Sequence edits in an antibody Fv against a DUF3303 family protein

The target is a DUF3303 family protein from a Saprospiraceae bacterium.

Target sequence (residues cited without a prefix): MTFLVIEKFNKDKIKLLYQRLEKEGRLMPEGIEYISSWIDIDITTCYQIVKGANIGQIQEWLTRWAGFAEFEIIPVIDSATASKIVLSEESQELKFC

Starting Fv (heavy chain H: and light chain L:, each numbered sequentially): VH: QVQLVQSGAEVKKPGSSVKVSCKASGGDLSLYAMSWVRQAPGQGLEWMGSISLREDSINYAQKFQGRVTITADESTSTAYMELSSLRSEDTAVYYCARELLLRDDHWGQGTLVTVSS VL: DIQMTQSPSSVSASVGDRVTITCRASQGVSKYVNWYQQKPGKAPKLLIYAASKLYSGVPSRFSGSGSGTDFTLTISSLQPEDFATYYCQQMYGPSTFGQGTKVEIK

All structures and effects of edits are inferred from computational predictions, and none is measured.

Step 1. H:L100F/L:P94Y replaces a CDR-H3 leucine resting against target I85 and a CDR-L3 proline that grazes N54. The pair would seem to leave predicted affinity where it was, and the starting design remains the parent sequence. The phenylalanine reaches target L94 as well as I85, and the tyrosine lies against A53, but the added contact brings no evident benefit.

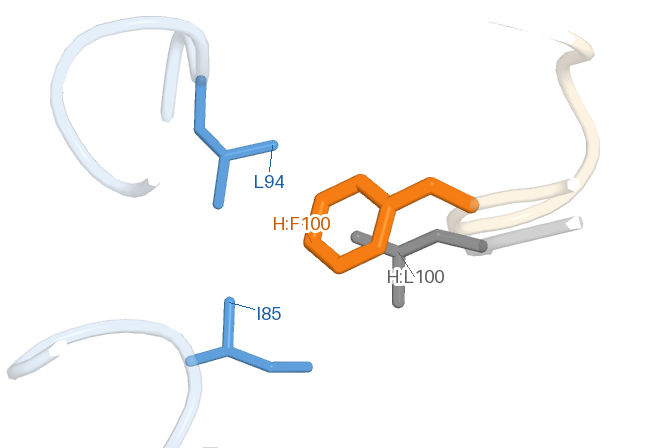
H:L100F beside target I85 and L94, with the old side chain in gray, the new one in orange and target residues in blue. Dashes in these pictures mark polar contacts in a single prediction; the discussion ignores those that don't recur across predictions.

Step 2. H:D104F/H:D105T/L:P94Y replaces two CDR-H3 aspartates that have no steady target contact, along with the proline near N54. If these edits go ahead, the parent sequence is predicted to be outperformed, so all three are carried forward. L:Y94 meets A53, H:T105 grazes E90 and H:F104 makes no steady contact, while L:Y55 settles against E93. Removing negative charge near the acidic E90 and E93 may help, although no edit is isolated.

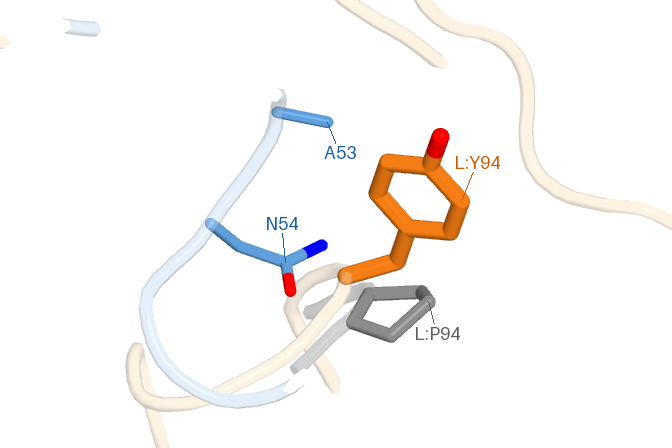
L:P94Y with target A53 and N54.

Step 3. Consider H:H106Y/L:Y55M, which replaces a histidine hydrogen-bonded to E93 and a CDR-L2 tyrosine lying against the same glutamate. Predicted affinity is neither raised nor lowered appreciably, and the parent sequence stays. The new tyrosine only brushes E90, and the methionine only brushes E93. The original contacts with E93 therefore appear dispensable here.

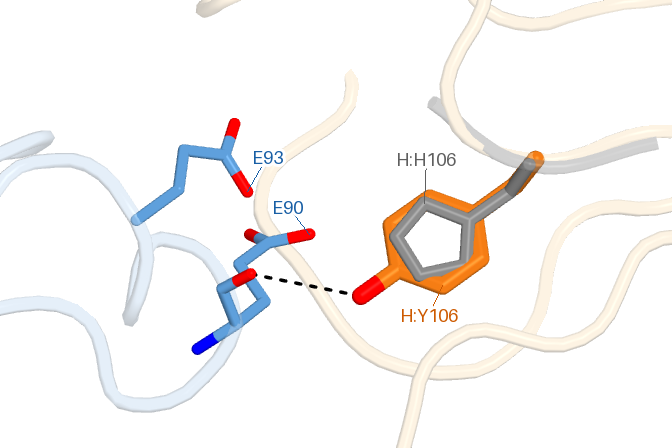
H:H106Y with target E90 and E93.

Step 4. L:Y55M/L:G93F changes the tyrosine against E93 and a CDR-L3 glycine that grazes N54. For this variant, predicted affinity falls relative to the parent sequence, which is retained. The methionine again keeps little contact with E93, while the phenylalanine presses against N54 and G56. Since L:Y55M is tolerated in step 3, the likelier cause is L:G93F, perhaps through added bulk or lost backbone freedom.

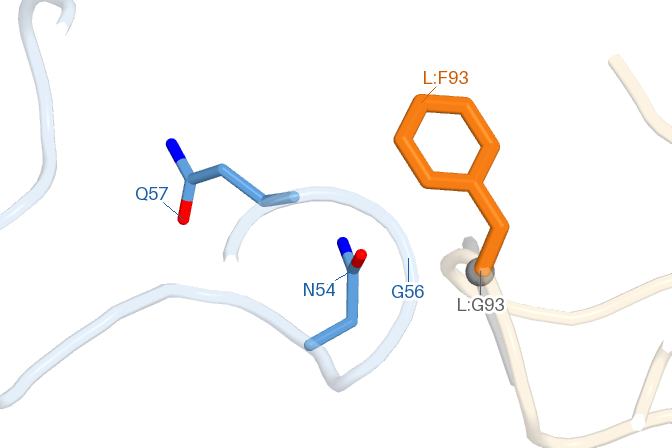
L:G93F with target N54, G56 and Q57.

Step 5. H:S52D/H:L100F/H:L101R alters a CDR-H2 serine without steady contact, the leucine now against target I85, E90 and L94, and a leucine against I77. With these edits applied, binding is expected to be maintained, and none is adopted. H:D52 has no steady partner, H:F100 covers I85 and L94, and H:R101 skims L94 and K95. Both H:L102 and L:Y32 lose P75, and L:S56 loses E93, which may offset any gain.

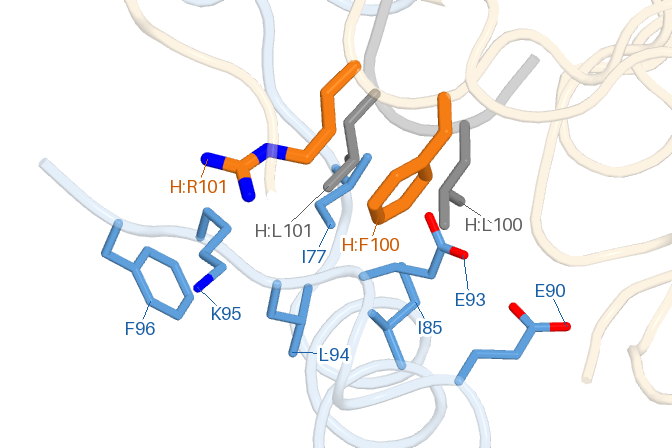
H:L100F/H:L101R among target residues including I77, I85, E90, L94 and K95.

Step 6. L:Y32M/L:S56N replaces a CDR-L1 tyrosine spanning I55 and P75 and a CDR-L2 serine against E93. It would seem that the pair leaves predicted affinity lower, so the parent sequence stands. The methionine keeps only I55, whereas the asparagine keeps E93 and adds a hydrogen bond to the Q92 backbone. Losing the ring from a hydrophobic patch plausibly costs more than that bond returns.

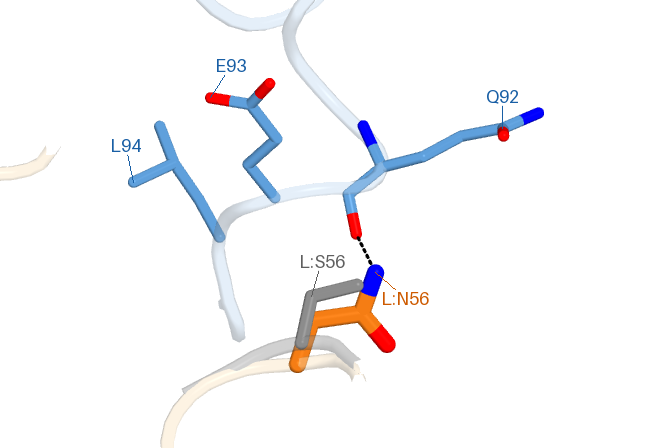
L:S56N with target Q92, E93 and L94.

Step 7. H:L100F/H:R103S changes the leucine against target I85, E90 and L94 and a CDR-H3 arginine that grazes L94. If the pair goes ahead, the modelled binding surpasses that of the parent sequence, and both edits are kept. The phenylalanine sits among target I85, L94 and F96, and the serine has no steady contact. H:Y32 gains I85, while L:Y32 loses P75. An aromatic ring suits this hydrophobic cluster, but steps 1 and 5 include it without gain, so the benefit may depend on removing the arginine.

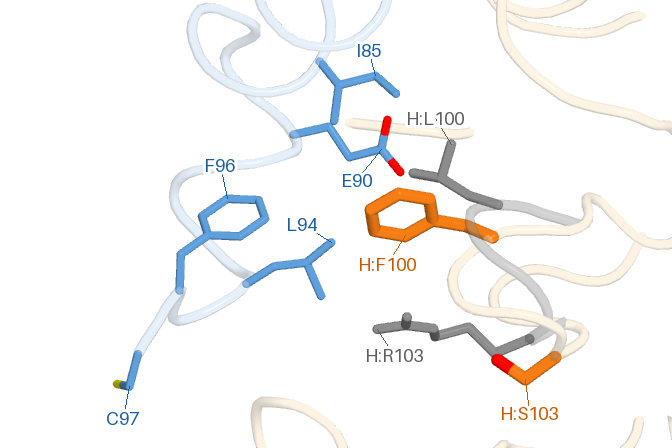
H:L100F/H:R103S with target I85, E90, L94, F96 and C97.

Step 8. Consider H:I58T/H:L101R, at CDR-H2 and CDR-H3 positions that have no steady target contact in the current parent sequence. Predicted affinity is raised, and this variant becomes the parent sequence. The threonine also lacks a steady contact, and the arginine only brushes target L94. The contacts do not explain the gain.

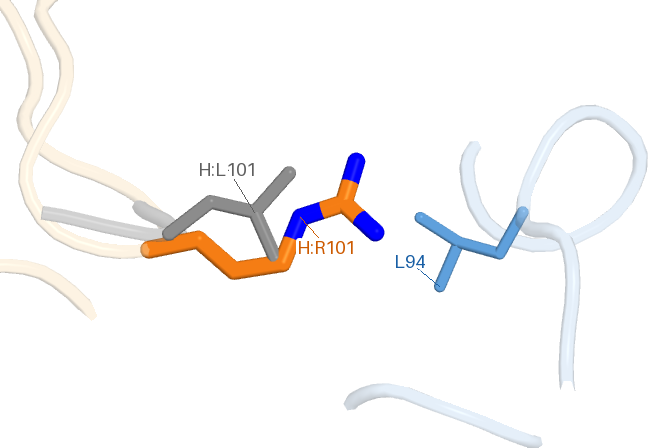
H:L101R with target L94.

Step 9. H:S103P/L:Y94D replaces a serine without steady contact and the tyrosine against A53. For this variant, predicted affinity falls sharply, and the parent sequence is retained. The aspartate hydrogen-bonds to N54 and the pose shifts. H:L31 gains I85 and L:Y92 gains Q59, but H:Y32 loses I85, H:L102 loses M1, and H:E55 loses its salt bridge with K51. Proline may distort CDR-H3, compounding the removal of the tyrosine ring.

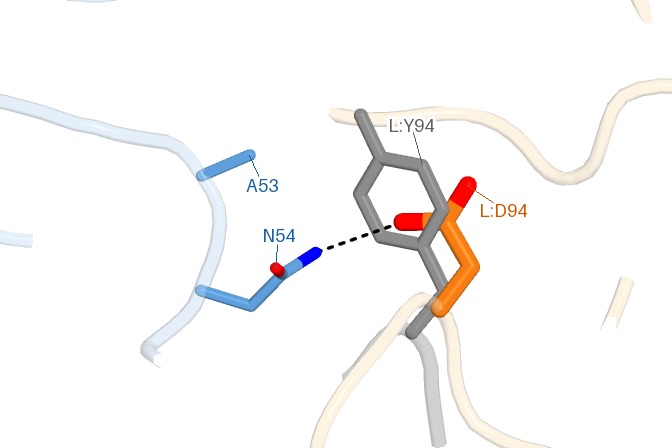
L:Y94D with target A53 and N54.

Step 10. L:G93S/L:Y94P changes the glycine near N54 and returns the tyrosine against A53 to proline. With both applied, binding is expected to be reduced, so neither is kept. Each new residue only grazes N54. The lost A53 contact is a plausible cause, although replacing the glycine may also contribute.

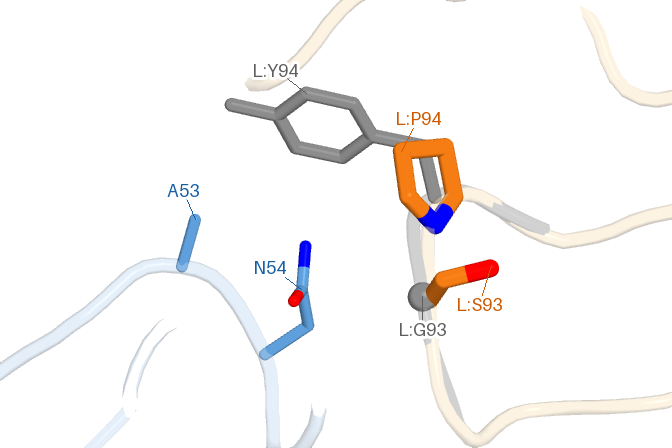
L:G93S/L:Y94P with target A53 and N54.

Step 11. H:T58I/L:G93S reverts a threonine that has no steady contact and again replaces the glycine near N54. The pair would seem to leave computed affinity lower, and the parent sequence stays. Contacts at both positions are unchanged, yet the salt bridge between H:E55 and K51 disappears. This suggests an indirect effect on loop placement, which could come from either edit.

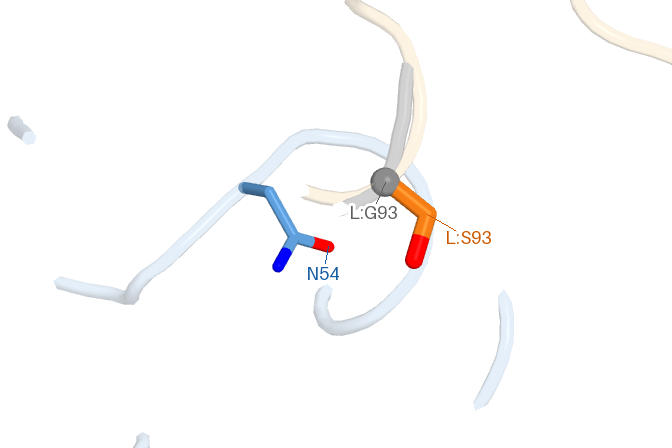
L:G93S with target N54.

Step 12. H:D28N/L:G93S/L:Y94D alters a CDR-H1 aspartate without steady contact, the glycine near N54 and the tyrosine against A53. If these edits go ahead, the parent sequence is predicted to be the better binder, so it is kept. H:N28 brushes E90, L:S93 brushes N54, and L:D94 hydrogen-bonds to N54. That bond may be a poor substitute for a ring against A53, since aspartate is costly to remove from water.

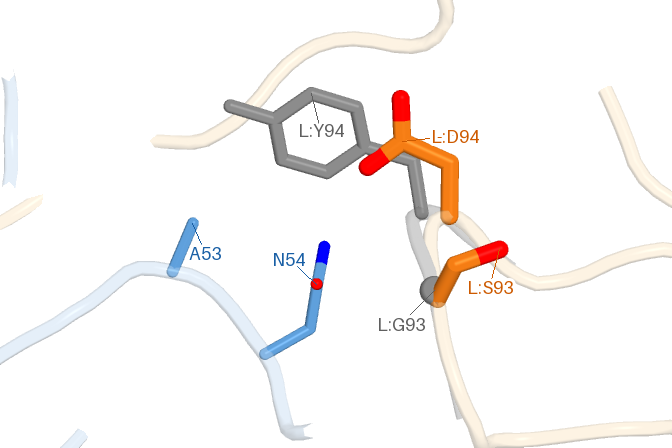
L:G93S/L:Y94D with target A53 and N54.

Step 13. Consider H:E55N/H:F100L. The CDR-H2 glutamate lies against M1, hydrogen-bonds to T2 and forms a salt bridge with K51, while the phenylalanine covers target I85 and L94. Predicted affinity is greatly lowered, and the parent sequence stands. The asparagine only skims M1 and T2, and the leucine contacts E93 instead of the hydrophobic pair. A shorter, neutral side chain cannot replace the salt bridge, and weakening two anchors together probably explains the size of the loss.

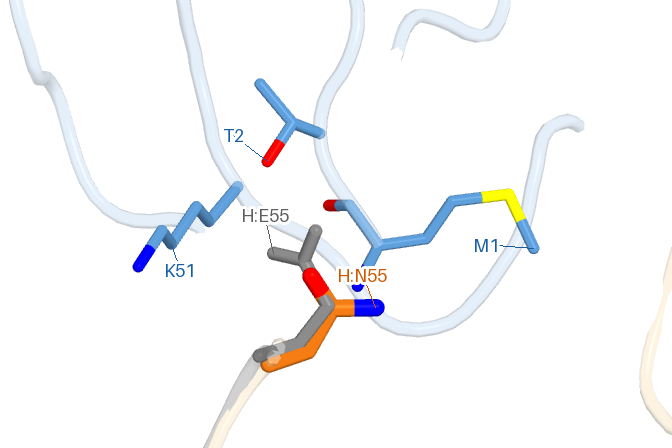
H:E55N with target M1, T2 and K51.

Step 14. H:R101I/L:Y94D replaces the arginine that grazes target L94 and the tyrosine against A53. For this variant, modelled affinity falls, and neither edit is carried forward. The isoleucine has no steady contact, and the aspartate again bonds to N54. All three variants containing L:Y94D lose ground, which casts suspicion on that edit without isolating it.

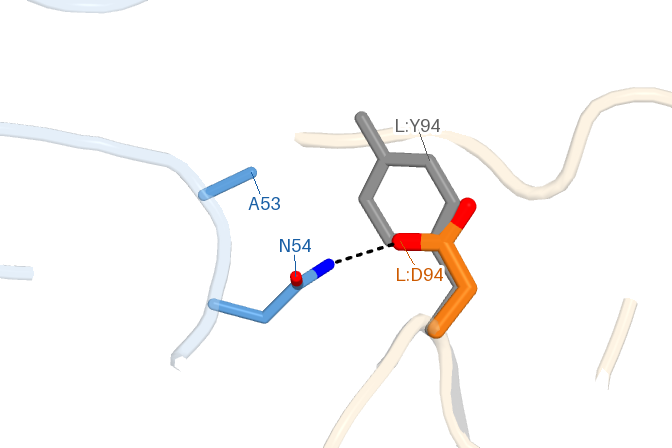
L:Y94D with target A53 and N54.

Step 15. H:Y32D/L:Y94F changes two tyrosines, one in CDR-H1 against I85 and the other against A53. With the pair applied, predicted binding is reduced, and the parent sequence stays. The phenylalanine preserves the A53 contact, whereas the aspartate gives up I85 and sits close to the like-charged E90. Repulsion and lost packing are the likelier causes, though a role for the L:Y94 hydroxyl is not excluded.

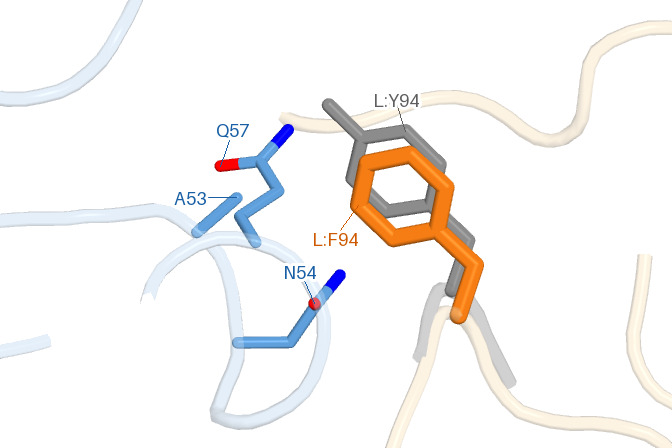
L:Y94F with target A53, N54 and Q57.

Step 16. H:N59P/L:S56D replaces a CDR-H2 asparagine against A53 and a serine that now only brushes E93. It would seem that these edits leave predicted affinity lower, so both are dropped. The aspartate meets target L94 and hydrogen-bonds to the K95 backbone, but the proline loses A53. That loss, strain from proline, or added negative charge near E93 could each outweigh the new contacts.

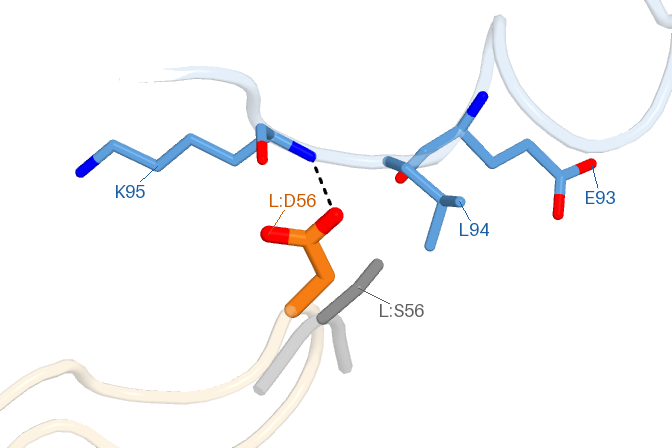
L:S56D with target E93, L94 and K95.

Step 17. L:Y32D/L:Y94S replaces the light-chain tyrosines against I55 and A53. If the pair goes ahead, the parent sequence is expected to be by far the better binder, and it is retained. The aspartate scarcely reaches I55, and the serine only grazes N54. Small polar side chains probably cannot cover these nonpolar residues as the two rings do.

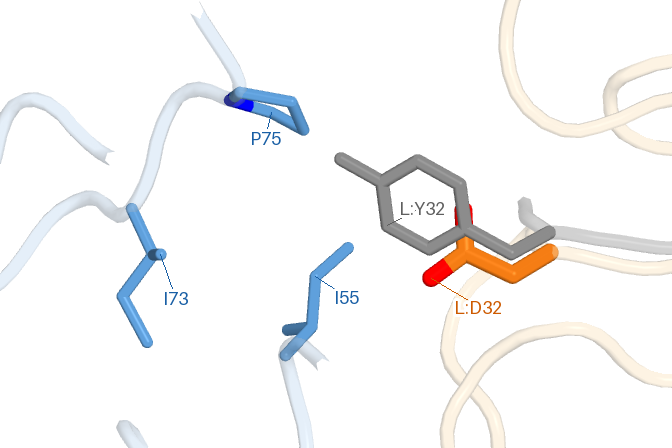
L:Y32D with target I55, I73 and P75.

Step 18. Consider H:Y32R/H:L102N/L:Y94H, which replaces residues lying against I85, M1 and A53, respectively. Predicted affinity is greatly lowered, and the parent sequence is unchanged. The variant cannot be placed reliably on the target, so no new contacts can be assigned. Making three packing residues more polar at once may remove too much hydrophobic surface.

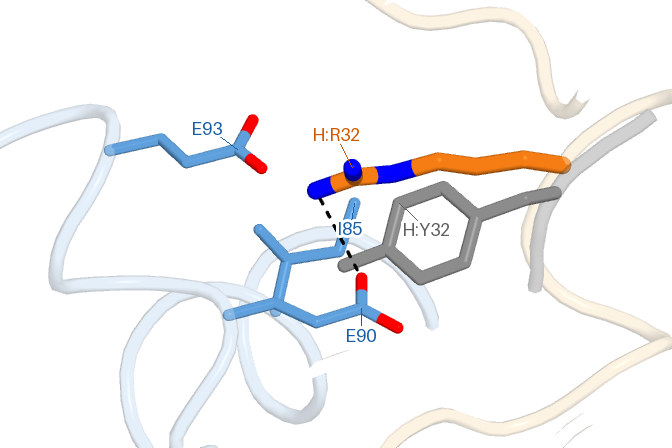
H:Y32R with target I85, E90 and E93.

The best design overall is the step 8 variant, which carries H:I58T/H:L100F/H:L101R/H:R103S/H:D104F/H:D105T/L:P94Y from steps 2, 7 and 8. It is predicted to bind far better than the starting design, and its interface is modelled with moderate confidence.

Final sequence: VH: QVQLVQSGAEVKKPGSSVKVSCKASGGDLSLYAMSWVRQAPGQGLEWMGSISLREDSTNYAQKFQGRVTITADESTSTAYMELSSLRSEDTAVYYCAREFRLSFTHWGQGTLVTVSS VL: DIQMTQSPSSVSASVGDRVTITCRASQGVSKYVNWYQQKPGKAPKLLIYAASKLYSGVPSRFSGSGSGTDFTLTISSLQPEDFATYYCQQMYGYSTFGQGTKVEIK

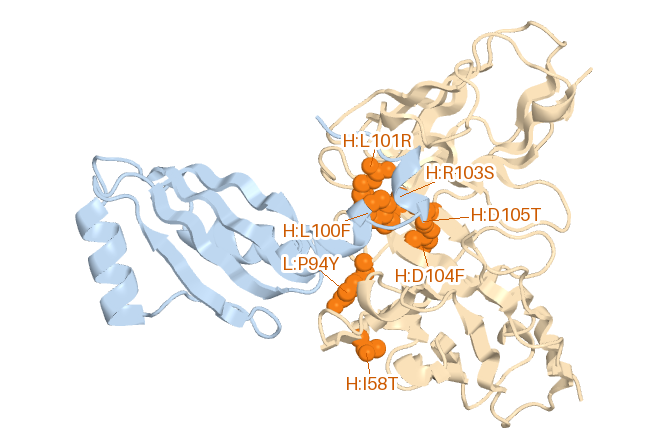
The whole final complex, with the target in pale blue, the binder in pale orange and side chains that differ from the start as orange spheres.

The predictions favor a binder that covers the target's nonpolar patches with aromatic or aliphatic side chains. On one side, H:F100 lies against target I85 and L94, supported by H:Y32 on I85 and H:L31 on T81 and K84. On the other, L:Y32 covers I55, L:Y94 and H:N59 meet A53, and H:L102 rests on M1. Matched charges accompany this packing: H:E55 pairs with K51 while hydrogen-bonding to T2, and H:R98 pairs with E90. L:Y92 adds packing and backbone hydrogen bonds at I55 and G56, although it, H:R98 and H:L31 are never varied.

Because every step combines edits, preferences at single positions remain inferences. The predictions favor keeping glycine at L:G93, the pair H:T58 and H:R101, and uncharged residues at H:S103, H:F104 and H:T105, even though these make little direct contact. They disfavor small polar replacements for the interface rings, loss of the K51 salt bridge, negative charge near E90, and proline in place of H:N59 or H:S103. A new hydrogen bond does not appear to repay the loss of established packing on this target.